# Shaping a nanobody against a viral dihydrofolate reductase

The target is a dihydrofolate reductase from an unclassified member of the Caudoviricetes, and its sequence may cover just one domain of the protein.

Target: MRLVVAVSRNDVIGTELNGRHIIPWSLPSDMTRFARLTNGHTMICGRRTYESLPSSFDLGNRDIIVMTRQGRMKSSDPRIRYANSRTDVMEMIQGEEDRTAVIGGSEVYAQFVDDCDEVCITFVQVEVEYGTAYFPSKFLKSNGWTPMLTHIERHVDDEYDTVFQHYKRSS

The site spans loops, strands and short stretches of helix, mixing hydrophobic side chains with polar groups. The binder is a 116-residue nanobody, numbered sequentially along its chain rather than by an antibody scheme.

Starting design: QVQLQESGGGLVQAGGSLRLSCVASGRTDDIYFMVWFRQAPGKERKFVAAISGSGTMYAESVKGRFTISRDNAKNTVHLQMNSLKPEDTAVYYCHSGGYFFSPHYWGKGTQVTVSS

In silico complex, binder last:
Amino acid sequence: MRLVVAVSRNDVIGTELNGRHIIPWSLPSDMTRFARLTNGHTMICGRRTYESLPSSFDLGNRDIIVMTRQGRMKSSDPRIRYANSRTDVMEMIQGEEDRTAVIGGSEVYAQFVDDCDEVCITFVQVEVEYGTAYFPSKFLKSNGWTPMLTHIERHVDDEYDTVFQHYKRSS
Amino acid sequence: QVQLQESGGGLVQAGGSLRLSCVASGRTDDIYFMVWFRQAPGKERKFVAAISGSGTMYAESVKGRFTISRDNAKNTVHLQMNSLKPEDTAVYYCHSGGYFFSPHYWGKGTQVTVSS
Repeated sequence: MRLVVAVSRNDVIGTELNGRHIIPWSLPSDMTRFARLTNGHTMICGRRTYESLPSSFDLGNRDIIVMTRQGRMKSSDPRIRYANSRTDVMEMIQGEEDRTAVIGGSEVYAQFVDDCDEVCITFVQVEVEYGTAYFPSKFLKSNGWTPMLTHIERHVDDEYDTVFQHYKRSS
Repeated sequence: QVQLQESGGGLVQAGGSLRLSCVASGRTDDIYFMVWFRQAPGKERKFVAAISGSGTMYAESVKGRFTISRDNAKNTVHLQMNSLKPEDTAVYYCHSGGYFFSPHYWGKGTQVTVSS
């Protein structure tokens, strides 16, 4: 499985305030990279992350599994499925793990990080003082994780510069 | 297509007060989150306060002195700044965001200068 995440210098991935999950940056370059990294994949996310997607968001050739306690929800779009546990997700994606991407939030990352052999991480060059959701990235410096690619991005329309890293470990 | 307009900056003596306003116009339906930042000369832009609905957050350096509030009738957010210090001298920016992958908007800033 592939994990896709953007973090601040202080490991913030988002802010939850008054029941809403908010992304504390706007990075068109990271949006383009996200689309490339998730192309042809089944995405796994939490309900709050799913609800933060714009209504105009086009799945394209992607599926999404939304983790929710009620797991029995149905969608008119067959690309959208619901699950209530890690076990349910792992059964749904059996044999397709290589085309599955974990996209957040913090609780979903924590549940699936040990099932991932790739981490695609964007380090946003800002410290976010009002963060409430985190992805602790320091484990990537431990044994077993190898940085395969590092890319510095300075895009005119990005709010902040970014450093992208692609980590792999032996499967 | 959102425009943010700050007002209420100026010169004030230490211990004084100012009230900043940020008016949002255009397609404001998707604005969930309004943030005040400030930037002193030669320094990074720093968080001051945020509001989403009735929920608020403050930087430690301004807690108890600054109050963020929202005008229910308008797309206007206020920053009441009391007990101002020379360290509060900065350009104050209003910022809005919303959806995952949505555009964020910045105002042009308003200068606050606190003399000792």

At the outset, the binder's CDR1, CDR2 and framework meet the region around target Leu17, Ile22 and Tyr130. CDR3 reaches target Met31, Phe34 and Phe57, as well as the loop from Ile23 to Ser26. Every structure here, and every gain, loss or tie, is a computational estimate rather than a measurement.

Replacements always refer to the binder. Each design is made from the running best and compared with it, beginning with the starting design.

## Around Leu17 and the hydrophobic patch

The first design combines Tyr32Met, Met57Ile and Gly98Thr, and predicted affinity is essentially unchanged. Met32 in CDR1 still lies against target Arg20, and Ile57 in CDR2 still covers Leu17 and Tyr130. Thr98 in CDR3 finds no steady partner, where glycine only grazed the target. Binder Val35 gains contact with Tyr130, while a few interactions elsewhere lapse, including the hydrogen bond between binder Ser52 and target Asn18. The set is tolerated but not carried forward.

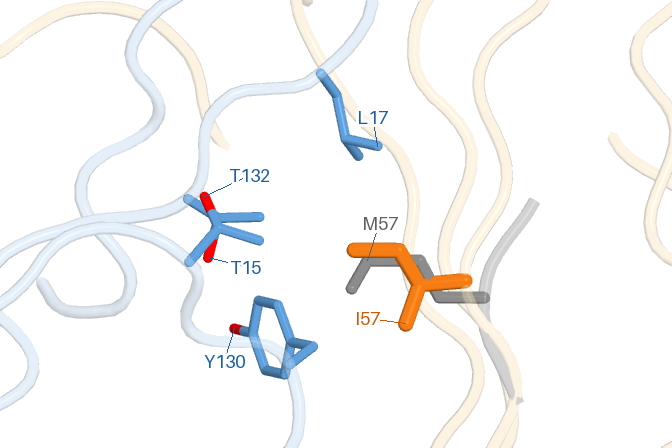
Met57Ile beside target Leu17, Tyr130 and Thr132, with the old side chain gray, the new one orange and target residues blue. These views use one predicted model apiece and draw its polar contacts as dashes; the text counts only contacts that most of the models share.

Phe33Asp is predicted to diminish binding sharply. In CDR1, phenylalanine rests against target Leu17, Ile22 and Tyr130, whereas the aspartate variant cannot be placed reliably. A short, charged side chain probably pays to shed water here and gets little in return.

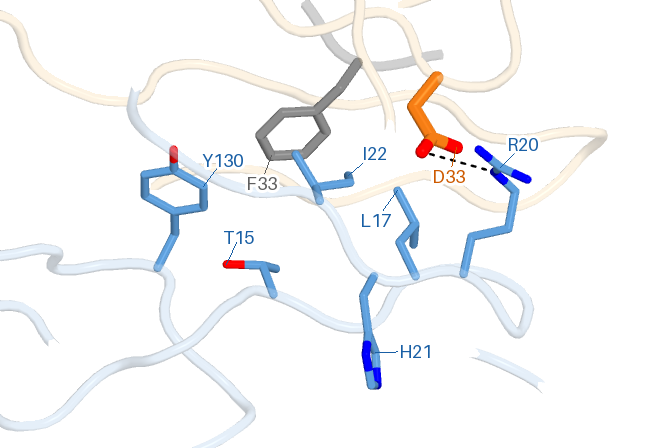
Phe33Asp with target Leu17, Ile22 and Tyr130.

With Phe101Ile, predicted affinity is far lower. This CDR3 ring sits in a hydrophobic patch formed by target Met31, Phe34 and Phe57, and its removal leaves no dependable model of the complex. Isoleucine is also hydrophobic, so the patch likely needs the reach and flat face of an aromatic ring.

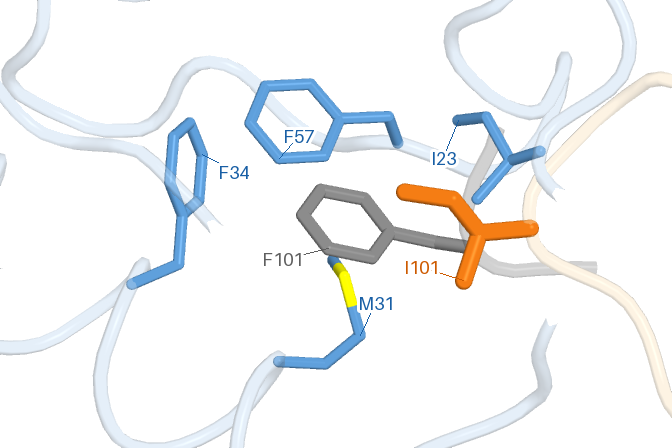
Phe101Ile with target Met31, Phe34 and Phe57.

## Along CDR3

Gly98Leu brings a large drop in predicted affinity. Glycine only brushes target His21, Ile22 and Ile23, and the leucine variant has no trustworthy placement. With so little contact to lose, the cause may lie in the shape of CDR3 itself.

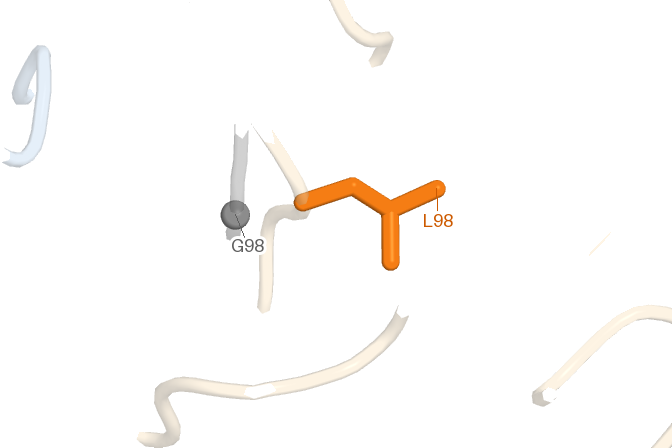
Gly98Leu, with no target residue near enough to be drawn.

Gly98Glu is also predicted to diminish binding greatly, and the bound arrangement is again uncertain. Since both a hydrophobic and a charged side chain fare badly, length may matter more than polarity. The shorter threonine was tolerated here, though alongside other replacements.

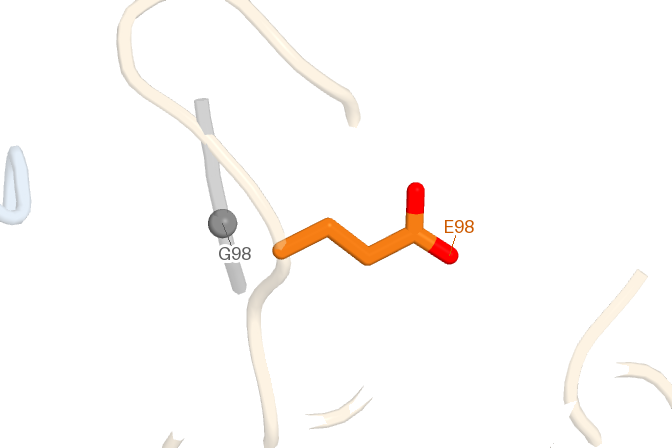
Gly98Glu, with no target residue within drawing distance.

Ser102Thr leaves predicted affinity about level. Serine in this CDR3 position skims target Ser26, while threonine, with its extra methyl group, leans on Pro54. The new contact brings no clear benefit, so serine stays.

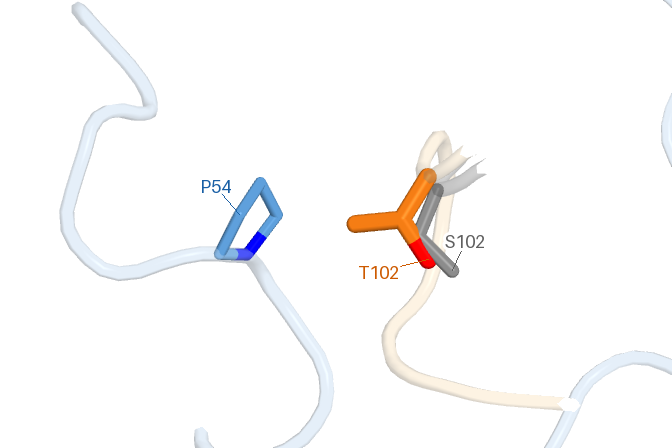
Ser102Thr next to target Pro54.

## CDR1 and CDR2 at the Leu17 surface

Predicted affinity holds steady with Phe33Met. Methionine preserves the ring's contacts with target Leu17 and Ile22 and trades Tyr130 for Thr15. This suggests that position 33 needs hydrophobic coverage but not necessarily an aromatic ring. The running best keeps phenylalanine.

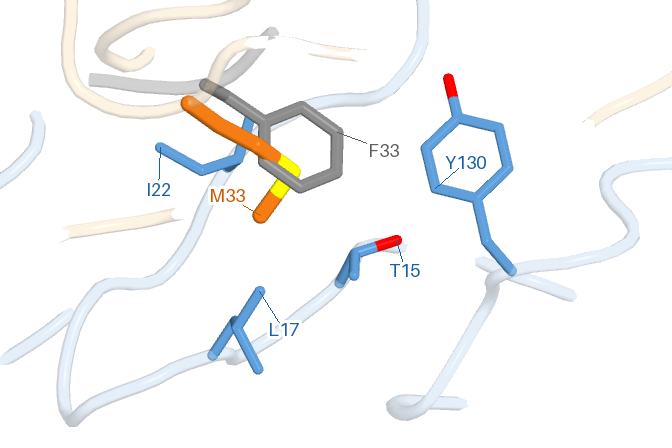
Phe33Met with target Thr15, Leu17, Ile22 and Tyr130.

Together, Ser52Ala, Gly53Asp and Gly55Asn give a much lower predicted affinity. In CDR2, binder Ser52 touches target Leu17 and makes a backbone hydrogen bond with Asn18, while the glycines sit at the fringe of those residues. The variant has no convincing bound structure. Losing glycines may strain the turn, but the three effects cannot be separated.

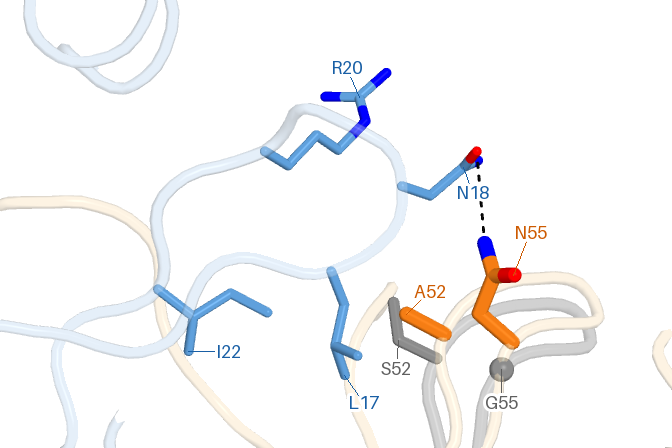
Ser52Ala and Gly55Asn near target Leu17, Asn18, Arg20 and Ile22.

For Phe33Pro, predicted affinity falls steeply, and the binder's position on the target is unresolved. Proline probably cannot cover Leu17 and Ile22 as phenylalanine and methionine do. It also restricts the backbone and removes an amide hydrogen, which may distort CDR1.

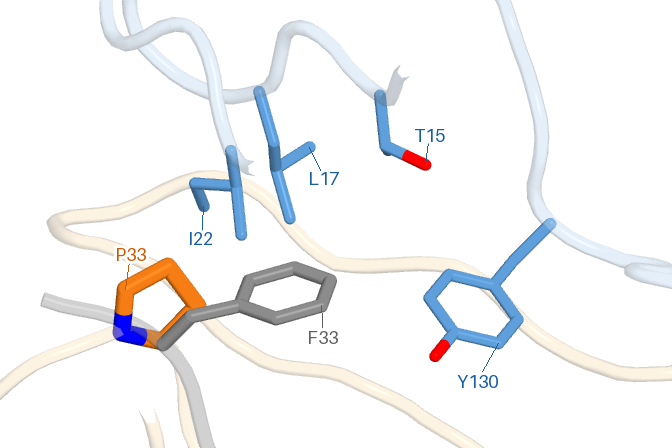
Phe33Pro, overlaid on the earlier design's pose, with target Leu17, Ile22 and Tyr130.

## The Ile23 loop and the neighboring hydrophobic surface

His104Phe is predicted to diminish binding severely. This CDR3 histidine hydrogen-bonds to the backbone of target Ile23 and lies along Pro24, Trp25, Ser26 and Glu159. No reliable complex emerges with phenylalanine, which keeps a ring but has no polar group. The lost hydrogen bond is a plausible cause.

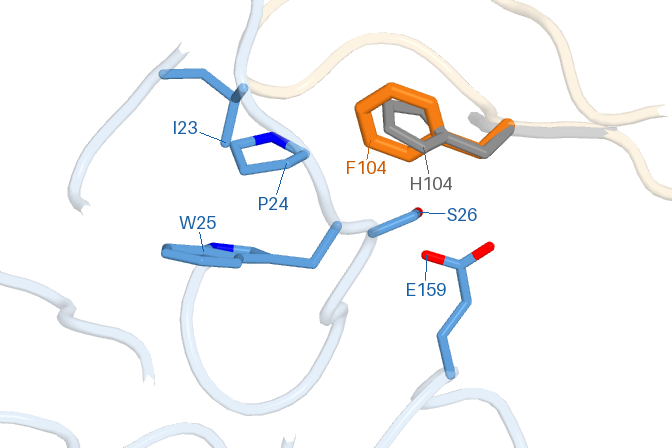
His104Phe, overlaid on the earlier design's pose, with target Ile23 to Ser26 and Glu159.

A design carrying Tyr32Trp, Phe33Leu and Phe101Ile has far lower predicted affinity. It alters the side chains facing target Arg20, the Leu17 surface and the Phe34 patch, and yields no credible pose. Phe101Ile alone caused a large drop, so little can be learned about the two CDR1 replacements.

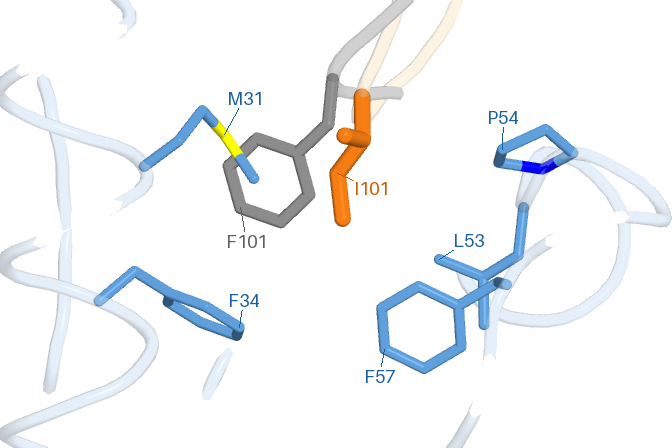
Phe101Ile in the combined design, with target Met31, Phe34, Leu53 and Phe57.

Phe100Met is predicted to boost binding. Like phenylalanine, methionine at this CDR3 position nestles against target Ile23, Ser52 and Leu53 and keeps the backbone-to-backbone hydrogen bond with that serine. Binder Tyr99 now reaches Leu53, while binder Phe33 loses touch with Leu17 and Tyr130. The contacts do not clearly explain the gain, though a flexible side chain may let the loop settle more closely. This design becomes the running best.

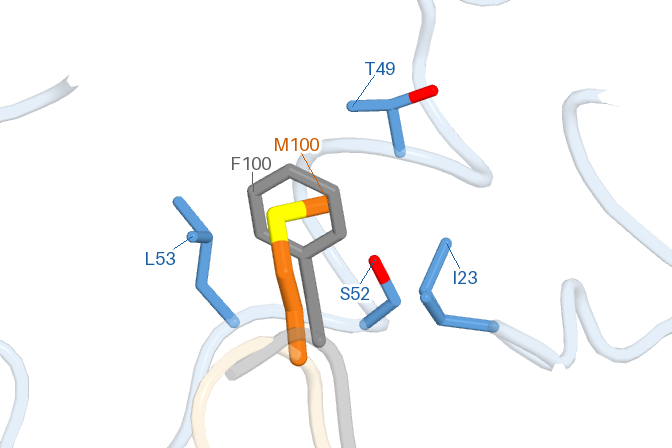
Phe100Met with target Ile23, Thr49, Ser52 and Leu53.

On that background, predicted affinity is higher with His104Tyr. In the Met100 design, histidine hydrogen-bonds to target Glu159 and the backbones of Ile23 and Trp25. Tyrosine retains only the bond to Ile23, but adds close contact with that residue and stays against Trp25, Ser26 and Glu159. Given the phenylalanine result, the position seems to suit a ring that can donate a hydrogen bond. Tyr104 joins Met100 in the running best.

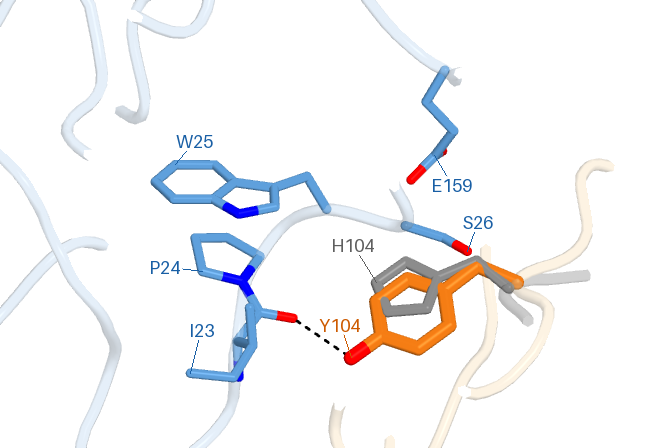
His104Tyr beside target Ile23, Pro24, Trp25, Ser26 and Glu159.

## CDR2 and the tip of CDR3

The combination of Ala50Ile, Ser52Ala and Phe101Trp is predicted to boost binding. In CDR2, Ala50 scarcely reaches target Leu17, whereas isoleucine meets both Leu17 and Tyr130. Ala52 stays against Leu17 but loses the hydrogen bond to Asn18, which now bonds with binder Ser54. Binder Tyr32 also picks up target Ile22, and binder Met57 picks up Thr132.

Trp101 keeps phenylalanine's contacts with target Met31, Phe34, Leu53 and Phe57, extends to Pro54 and hydrogen-bonds to Asp30. A larger ring with an NH group plausibly suits a hydrophobic patch edged by an acid. No single replacement can take the credit, and all three enter the running best.

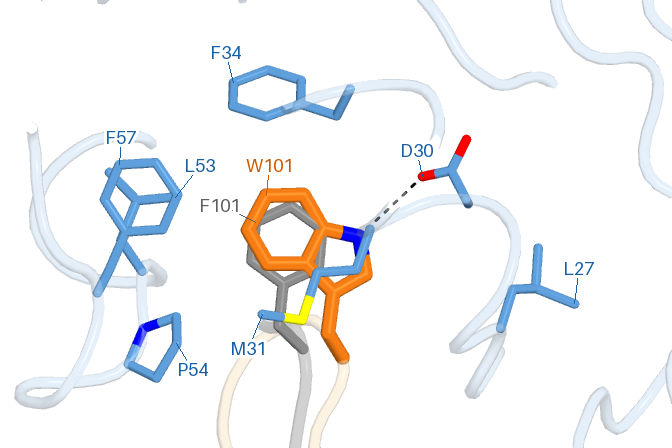
Phe101Trp with target Asp30, Met31, Phe34, Leu53, Pro54 and Phe57.

Predicted affinity is lower with Gly53His. Glycine lightly touches target Asn18, but histidine makes no lasting contact, and binder Met57 loses Thr132. The CDR2 turn may prefer glycine's backbone freedom, which would also fit the earlier design containing Asp53. Glycine stays.

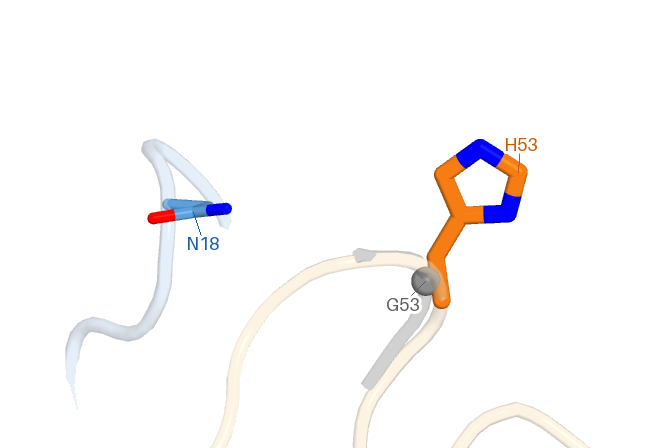
Gly53His near target Asn18.

Reverting three positions with Ile50Ala, Met100Phe and Trp101Phe is predicted to diminish binding markedly. Ala50 gives up target Tyr130 and hardly reaches Leu17. Phe101 loses Pro54 and the hydrogen bond to Asp30, Phe100 has the same partners as methionine, and binder Met57 again loses Thr132. The result supports Ile50, Met100 and Trp101 as a group without revealing each one's share, and the running best stands.

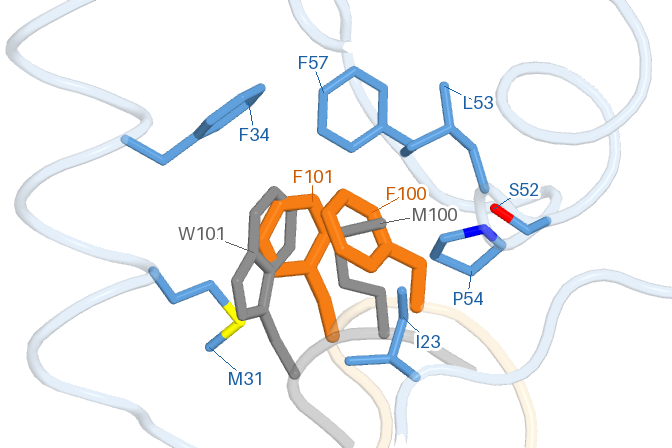
Trp101Phe and Met100Phe with target Ile23, Met31, Phe34, Leu53, Pro54 and Phe57.

## The whole interface

The overall best design carries Ala50Ile, Ser52Ala, Phe100Met, Phe101Trp and His104Tyr. Its predicted affinity is far higher than that of the starting design, and its interface is modelled with confidence.

Final design: QVQLQESGGGLVQAGGSLRLSCVASGRTDDIYFMVWFRQAPGKERKFVAIIAGSGTMYAESVKGRFTISRDNAKNTVHLQMNSLKPEDTAVYYCHSGGYMWSPYYWGKGTQVTVSS

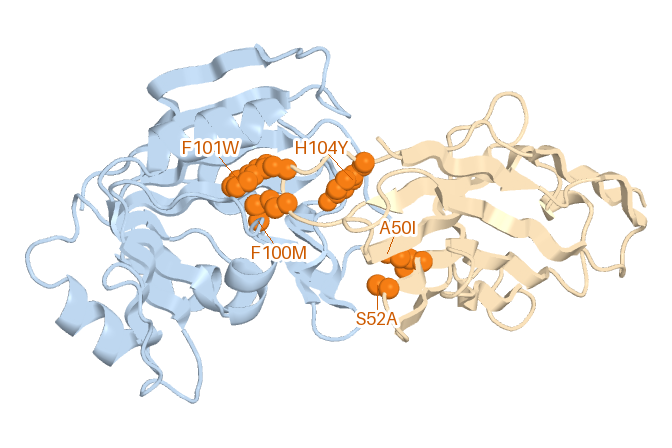
The final complex, with the target pale blue, the binder pale orange and side chains that differ from the start shown as orange spheres.

In CDR3, the predictions favor a large aromatic side chain at 101 against target Met31, Phe34 and Phe57, with tryptophan also reaching Asp30. They favor methionine at 100 beside target Ile23 and Leu53. At 104 they favor a ring that can hydrogen-bond to the Ile23 backbone, tyrosine most of all.

Across target Leu17, Ile22 and Tyr130, they favor hydrophobic coverage: phenylalanine or methionine at binder position 33, with Ile50 and Met57 nearby, although neither of those was varied alone. Framework residues Phe37 and Phe47 against target Tyr130, and Trp106 bonded to Glu159, persist throughout from the starting model to the final one but were never varied.

The predictions argue against aspartate or proline at 33, isoleucine at 101 and phenylalanine at 104. They also discourage bulky replacements for Gly53 and Gly98, which contribute little contact but may be needed to shape their loops.